Target, a nucleotidyltransferase from Chroococcales: MRKDGERVQDIQEAILRIEKYSIRGKNVFLQDELIQTWILHHLQIIGEASRAMSEDFVNSHPEIEWLDIADFRNVIVHEYFQKTL

Starting design, a 78-residue minibinder: MSEEEIEELYEEAEKKVDEMAKELEEKAKKGELSPIQKSLFQMMKLGFLILKTQPMSPENKEKLAKGIFALYDLIKIV

This is the structural model for those sequences.
């Protein structure tokens, strides 16, 4: 079982990395495949780290809808199919 | 940046995140958020939990707050 503190650090780092390239704005994000890939990759890291949280951690933070975060993987797979098809 | 200037940025960031969360929570109640927007909203909440509870340098606090704002901006375009 992975430690919740390490998962929190993974999430923090991923958000910091999203910030690194987000300042270029909405139009750059919509037109730059490398920036899109960078952001999507780190969003995926957030989702995986969130899924790896212990049940105790999840139950102690009911203000967060954890199933909505877990659903991110399914949404990305579906959207990826649509873009490649 | 001075320590005082960083603290003022943090306080302003907290107010903005609270306003954003209230807006997005209302939309969620009305069923107005898509599945990807719901996921990003909860990631934004988790980022804010980390910002409030985890020790980090003032520089990293600023970067984390800006990352939370980036998640909000992403919600508006997806």
């Amino acid at each position: 079982m992975r430690k919740d503190g390490e998962r929190v650090q993974d999430i923090q780092e991923a958000i910091l990395r999203i910030e690194k390239y987000s300042i270029r704005g909405k139009n750059v994000f919509l037109q730059d495949e490398l920036i899109q890939t960078w952001i999507l990759h780190h969003l995926q890291i957030i989702g995986e780290a969130s899924r790896a949280m212990s049940e105790d951690f999840v139950n102690s933070h009911p203000e967060i809808e954890w199933l909505d975060i877990a659903d991110f993987r399914n949404v990305i797979v579906h959207e990826y199919f649509q873009k490649t098809l | 940046m001075s320590e005082e200037e960083i603290e003022e940025l943090y306080e302003e960031a907290e107010k903005k995140v609270d306003e954003m969360a209230k807006e997005l929570e209302e939309k969620a109640k009305k069923g107005e958020l898509s599945p990807i927007q719901k996921s990003l909203f909860q990631m934004m909440k988790l980022g804010f939990l980390i910002l409030k509870t985890q020790p980090m340098s003032p520089e990293n606090k600023e970067k984390l707050a800006k990352g939370i704002f980036a998640l909000y901006d992403l919600i508006k375009i997806v």

The site is a largely helical surface of the target. Its hydrophobic residues include Ile11, Ile15, Leu43, Ile46, Trp66, Ile69 and Phe72, and its acidic residues include Glu19, Glu63, Glu65, Asp68 and Glu79. The binder meets it mainly through its second and third helices. All structures and binding outcomes described here come from computer prediction, and none from laboratory measurement.

Step 1 combines Q42R, L46V and N60W. Binder Gln42 hydrogen-bonds to the backbone of target Glu65, Leu46 sits against target Ile11, Ile64, Trp66 and Ile69, and Asn60 grazes target Leu16. Once these edits are introduced, predicted binding becomes far weaker, and the starting design is retained. The variant cannot be placed reliably on the target. Shortening Leu46 may leave a hydrophobic gap, but the three effects cannot be separated.

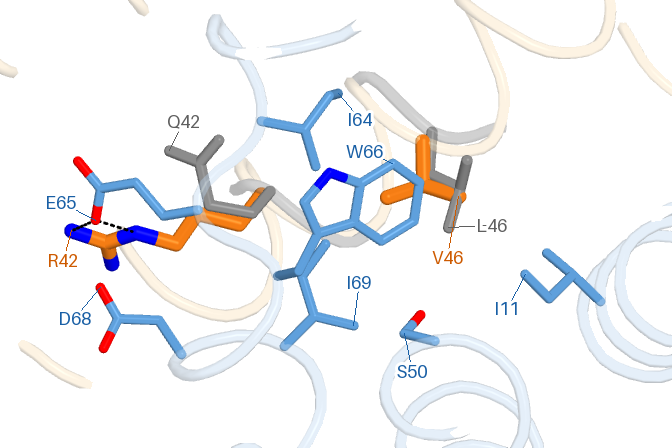
Q42R and L46V near target Ile11, Glu65, Trp66, Asp68 and Ile69, with old side chains gray, new ones orange and target residues blue. The close-ups each come from a single predicted structure, whose polar contacts are dashed; the text goes by what most predictions agree on, which may be fewer bonds.

Step 2 evaluates P35G in the second helix, where binder Pro35 rests on target Val75. The resulting binder is predicted to hold the target more tightly and becomes the working design. The Gly35 backbone hydrogen-bonds to target Glu79. Proline has no amide hydrogen to donate, so freeing that group may explain the gain. Elsewhere, binder Met56 reaches target Gln12, while binder Ile50 and Ile36 lose contact with target Gln12 and Phe72, respectively.

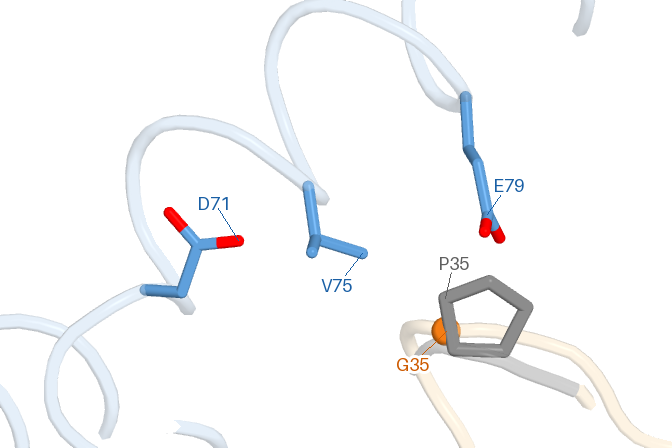
P35G beside target Asp71, Val75 and Glu79.

Step 3 introduces Q42N, K63R and L64I. Binder Gln42 lies along target Glu65, Asp68 and Ile69, while Lys63 touches target Leu16 and Leu64 touches target Ile15. In the prediction this mutant looks like an improvement, and all three edits are carried forward. Binder Asn42 keeps the hydrogen bond to the target Glu65 backbone and adds one to Asp68. Arg63 forms a salt bridge with target Glu19 and a hydrogen bond to the Leu16 backbone, and binder Ile64 spans target Gln12, Ile15 and Leu16. Better polar pairing and broader packing may both contribute, although no single edit can be credited.

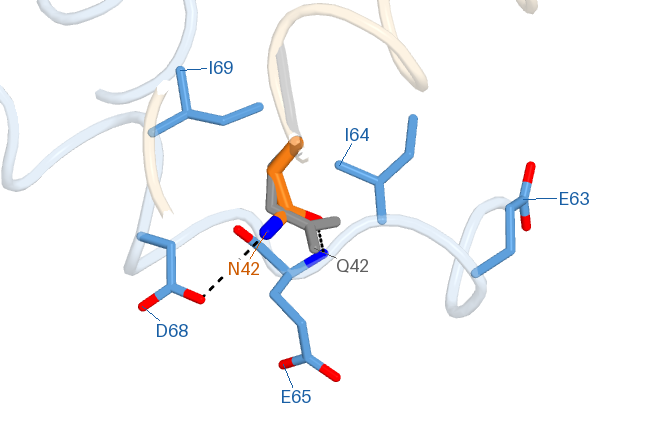
Q42N among target Glu63, Ile64, Glu65, Asp68 and Ile69.

Step 4 makes E8K in the first helix, where binder Glu8 has no lasting contact with the target. Predicted binding holds steady, and the edit is not adopted. Lys8 also makes no lasting contact, which probably explains why the charge reversal matters little.

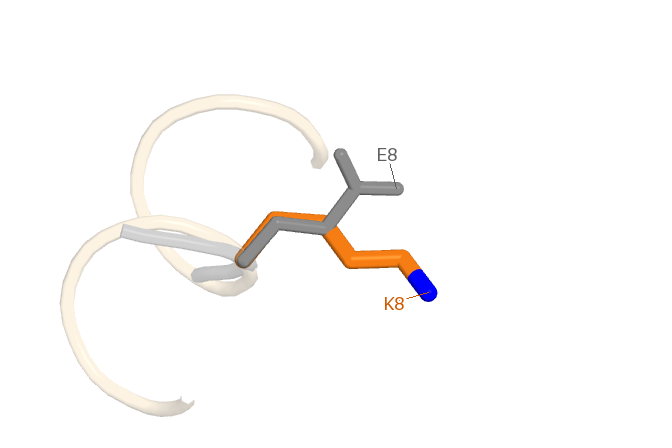
E8K, with no target residue near enough to be drawn.

Step 5 applies R63E to the binder arginine that engages target Leu16 and Glu19. Once it is introduced, the binder is expected to be weaker, so Arg63 stays. Binder Glu63 still touches target Leu16, but the salt bridge and hydrogen bond are gone. Its negative charge now lies close to target Glu19, and repulsion probably adds to the loss.

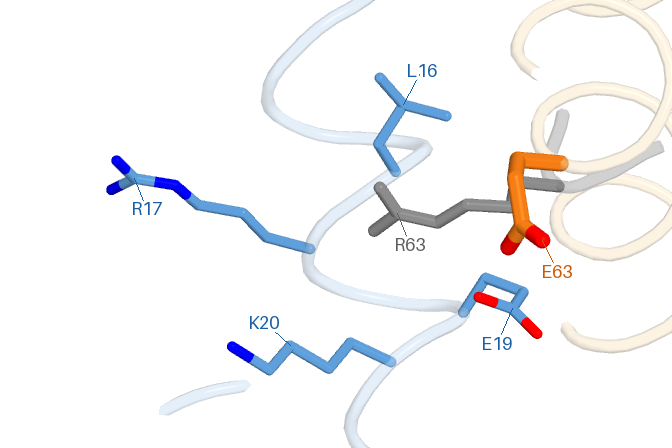
R63E facing target Leu16, Arg17, Glu19 and Lys20.

Step 6 evaluates S34T at a binder loop residue that only brushes target Glu79. The result is predicted to bind about as tightly as the working design, which is retained. Thr34 makes the same marginal contact, so its extra methyl group appears to add nothing.

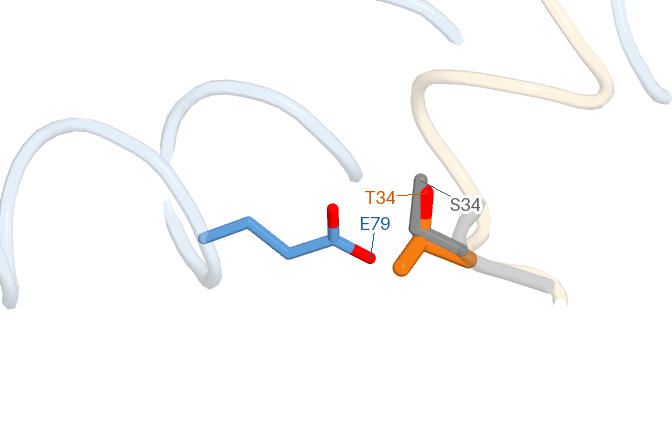
S34T near target Glu79.

Step 7 makes S39N. Binder Ser39 hydrogen-bonds to the backbone of target Asp68 and lies against Phe72. The modelled mutant looks like a large step backward and is discarded. Asn39 keeps both interactions, but its neighbors suffer: binder Ile36 leaves target Val75, Lys38 leaves target Asp68, and Asn42 loses its bond to the target Glu65 backbone. The larger side chain probably crowds a close approach and shifts the helix.

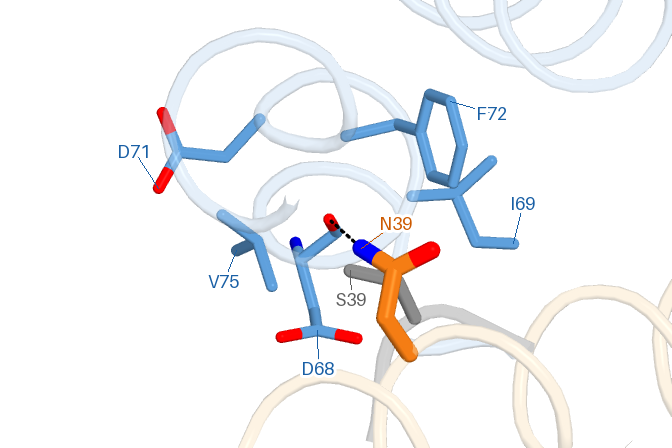
S39N against target Asp68, Ile69, Asp71, Phe72 and Val75.

Step 8 combines S34T, I36L and K76E. Binder Ser34 grazes target Glu79, Ile36 covers target Val75, Ile76 and Glu79, and Lys76 has no persistent partner on the target. Predicted binding worsens sharply, and the working design stands. Thr34 remains peripheral, Leu36 gains contact with target Phe72 and a backbone hydrogen bond to Glu79, and Glu76 forms a salt bridge with target Lys26. These apparently favorable contacts do not explain the loss.

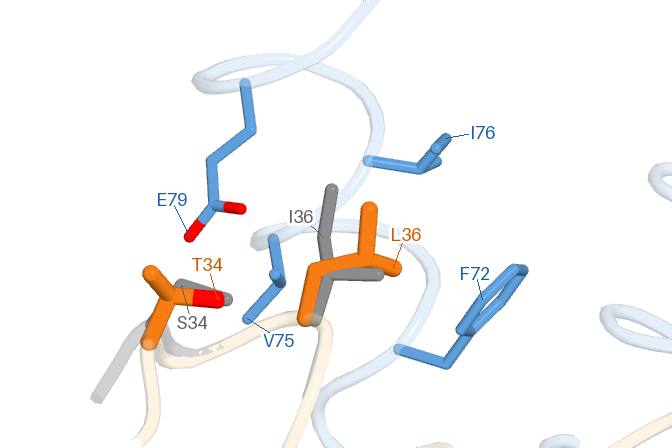
I36L and S34T near target Phe72, Val75, Ile76 and Glu79.

Step 9 introduces R63W, replacing the binder side chain that pairs with target Glu19 and the Leu16 backbone. With this edit, the predicted interaction becomes much weaker, and Arg63 is kept. Trp63 lies on target Leu16 but makes neither polar interaction, and neighboring binder Ile64 loses its own contact with Leu16. A bulky, uncharged ring seems to suit this spot poorly, both forfeiting the charge pair and disturbing nearby packing.

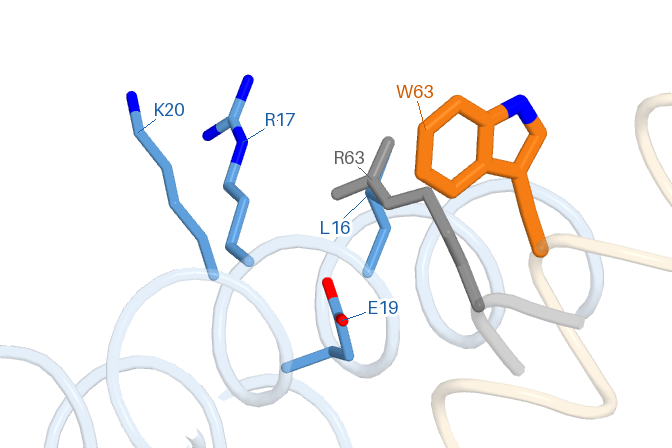
R63W beside target Leu16, Arg17, Glu19 and Lys20.

Step 10 evaluates L49T, where binder Leu49 rests against target His61 and Ile64. The resulting binder is predicted to be far looser than the working design and is dropped. Thr49 keeps both contacts and hydrogen-bonds to target Glu63, and binder Lys38 gains a salt bridge with target Asp68. However, binder Lys45 leaves target Ile64, and Arg63 loses its hydrogen bond to target Leu16 and its packing against Glu19. Threonine is smaller, more polar and less favorable in a helix than leucine, so it may seat the binder less well.

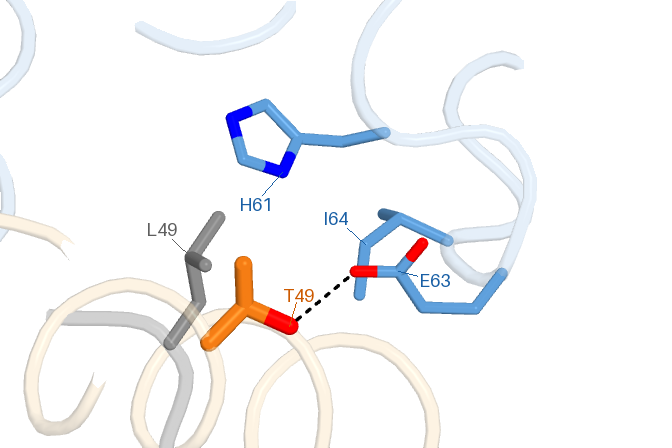
L49T next to target His61, Glu63 and Ile64.

Step 11 brings together N60W, I64H and V78Q. Binder Asn60 skims target Leu16, binder Ile64 meets target Gln12, Ile15 and Leu16, and Val78 makes no stable target contact. The mutant looks like a step backward in the prediction and is not kept. Trp60 settles on target Leu16, but His64 no longer reaches it, and Gln78 only grazes target Phe81. Binder Arg63 also stops packing against target Glu19. A polar ring on this largely hydrophobic patch is a plausible cause, though it is not tested alone.

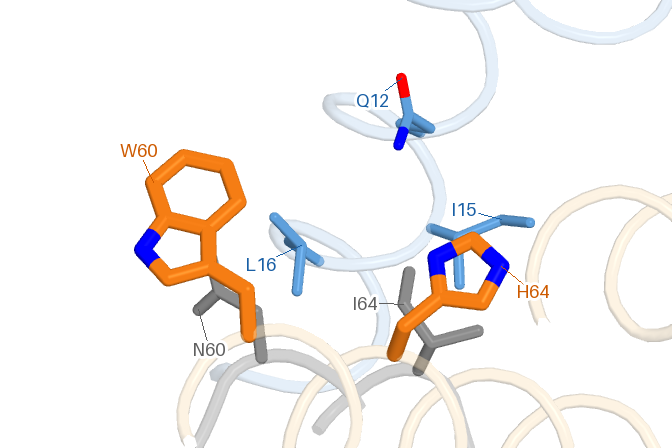
I64H and N60W near target Gln12, Ile15 and Leu16.

Step 12 makes S39A, removing the binder hydroxyl at the position that contacts target Asp68 and Phe72. Predicted binding is essentially steady, and Ser39 remains. Ala39 still lies against target Phe72 but has no hydrogen bond to the Asp68 backbone. Since asparagine keeps that bond and fares much worse, small size appears to matter more here than hydrogen bonding.

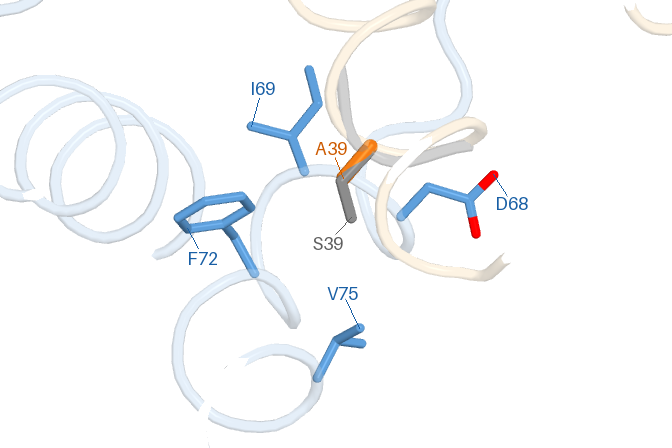
S39A against target Asp68, Ile69, Phe72 and Val75.

Step 13 combines I36L, S39A and A70V. Binder Ile36 contacts target Val75, Ile76 and Glu79, Ser39 contacts target Asp68 and Phe72, and Ala70 lightly touches target Ile18 and Ser22. With these edits in place, the binder is predicted to be neither tighter nor weaker, and the working design is unchanged. Leu36 adds target Phe72 and a backbone hydrogen bond to Glu79, and Val70 meets target Ile18 and Ser22 more fully, while Ala39 keeps only faint contacts. The changes may offset one another, or each may be minor.

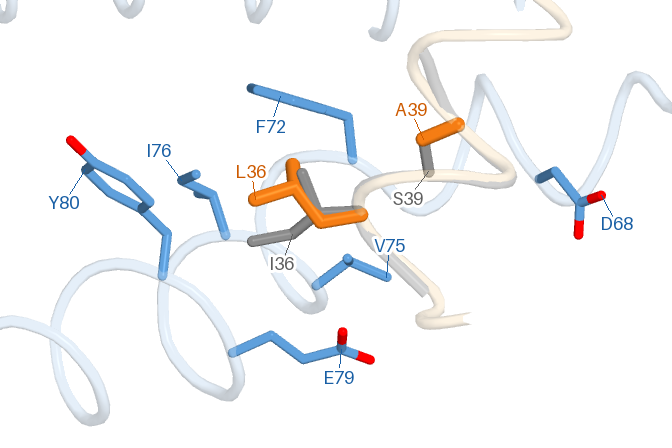
I36L and S39A near target Asp68, Phe72, Val75, Ile76 and Glu79.

Step 14 evaluates L46V, M56T and G67H. Binder Leu46 nestles among target Ile11, Ile64, Trp66 and Ile69, whereas Met56 only brushes target Gln12 and Gly67 brushes target Ile15 and Glu19. The variant is expected to bind far more loosely than the working design and is set aside. No dependable bound arrangement emerges. L46V is shared with step 1, which ends the same way, so lost hydrophobic packing is a likely cause, although crowding by His67 is also possible.

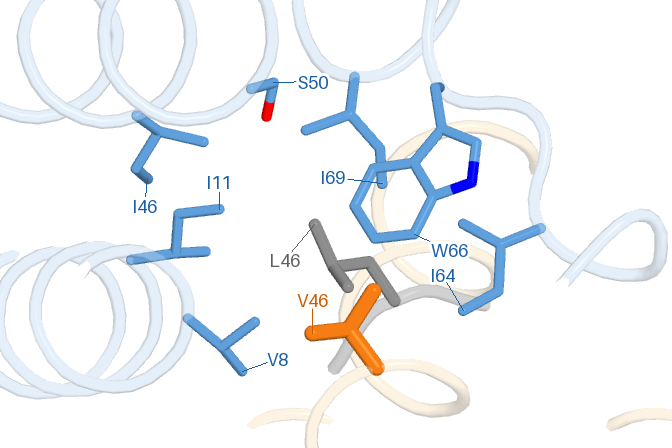
L46V among target Val8, Ile11, Ile46, Ile64, Trp66 and Ile69.

Step 15 joins S34T, I36L and A70V. Binder Ser34 is at the fringe of target Glu79, Ile36 lies on target Val75, Ile76 and Glu79, and Ala70 skims target Ile18 and Ser22. The predicted effect is about even, and none of the edits is adopted. Leu36 and Val70 make the same added contacts as in step 13, while Thr34 stays marginal. This variant differs from that of step 8 in carrying A70V instead of K76E. The comparison suggests that K76E causes the earlier loss despite its salt bridge, unless Val70 compensates here.

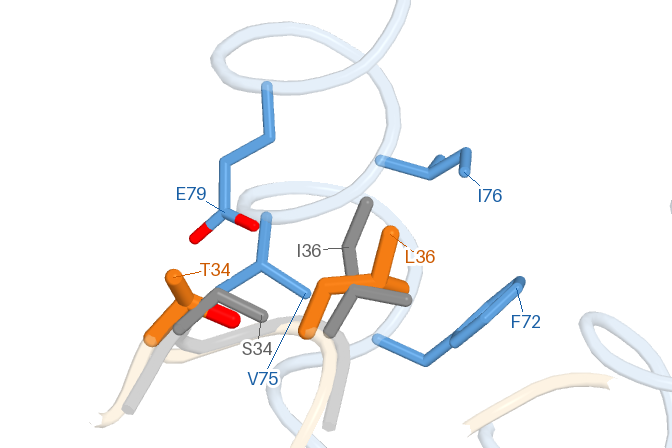
I36L and S34T alongside target Phe72, Val75, Ile76 and Glu79.

Step 16 introduces R63K, K66R and G67N in the third helix. Binder Arg63 engages target Leu16 and Glu19, Lys66 leans on target Glu19, and Gly67 just reaches target Ile15 and Glu19. Predicted binding deteriorates greatly, and the working design is retained. The complex is too uncertain for new contacts to be assigned. Lysine at position 63 is compatible with a bound structure before step 3, so it is unlikely to be the whole cause. As in step 14, a side chain replacing Gly67 may lack room.

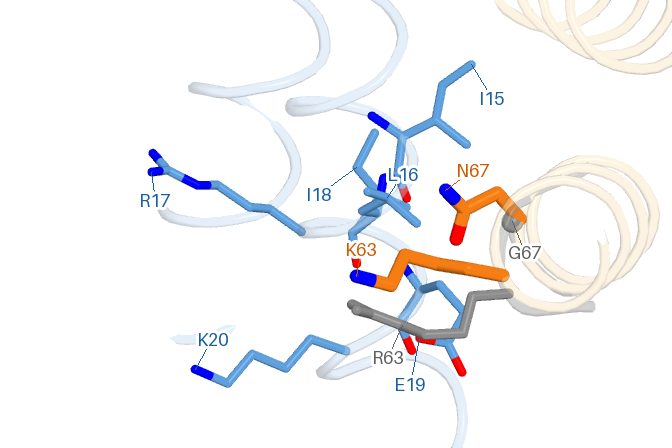
R63K and G67N, with the variant overlaid on the working design's pose, near target Ile15, Leu16, Ile18 and Glu19.

Step 17 makes K66R alone, at the binder lysine that rests on target Glu19. Once it is introduced, predicted binding is about the same, and Lys66 stays. Arg66 only grazes target Glu19 and Ser22, suggesting that either basic residue serves here. K66R by itself therefore does not account for the loss in step 16.

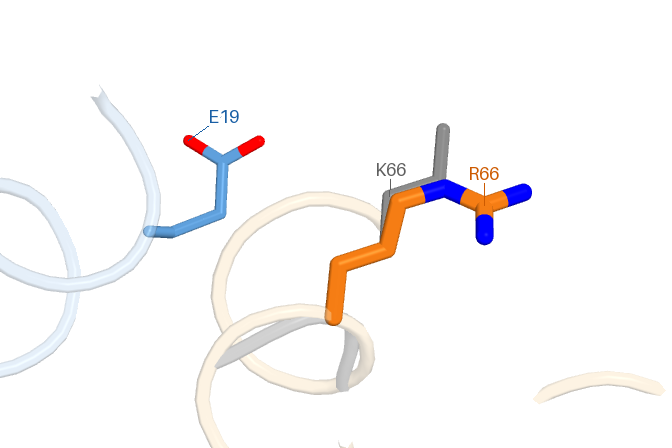
K66R beside target Glu19.

The best design overall is the one from step 3, carrying P35G, Q42N, K63R and L64I. It is predicted to bind far better than the starting design, with a confidently modelled interface.

Final design: MSEEEIEELYEEAEKKVDEMAKELEEKAKKGELSGIQKSLFNMMKLGFLILKTQPMSPENKERIAKGIFALYDLIKIV

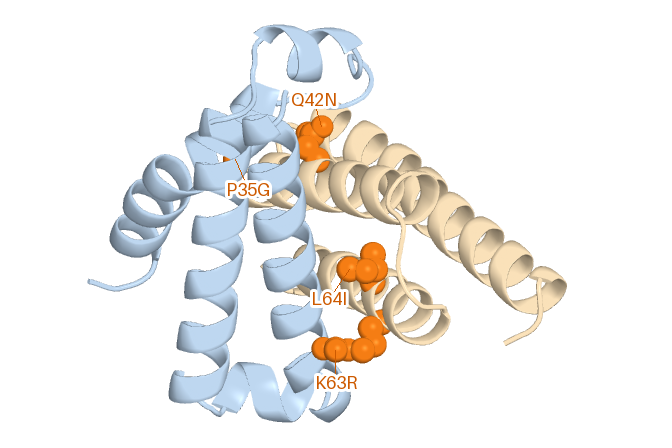
The final complex, with the target pale blue, the binder pale orange and the side chains that differ from the start as orange spheres.

The predictions favor a hydrophobic center on the binder's second helix. Binder Leu40, Met43, Leu46 and Ile50 cover the target surface that includes Ile11, Leu43, Ile46, Trp66, Ile69 and Phe72, and Leu49 lies against target His61 and Ile64. On the third helix, binder Ile64 covers target Ile15 and Leu16, while Leu74 and Ile77 meet target Phe29. Of these binder positions, only 46, 49 and 64 are varied, and only 49 in isolation.

Around this center, the predictions favor polar groups matched to the target's acidic residues and backbone. These are the backbone of binder Gly35 at target Glu79, Asn42 at target Glu65 and Asp68, and Arg63 at target Glu19 and Leu16. Binder position 39 does best with a small side chain, either serine or alanine. Modest changes at positions 8, 34, 36, 66 and 70 appear to be tolerated without benefit.

The predictions disfavor asparagine at binder position 39, threonine at 49, and an acidic or bulky aromatic residue at 63. With less certainty, because these edits occur only in combinations, they also argue against shortening Leu46, placing histidine at 64, enlarging Gly67 or reversing the charge of Lys76. A new hydrogen bond or salt bridge does not ensure better predicted binding, particularly when established contacts are lost with it.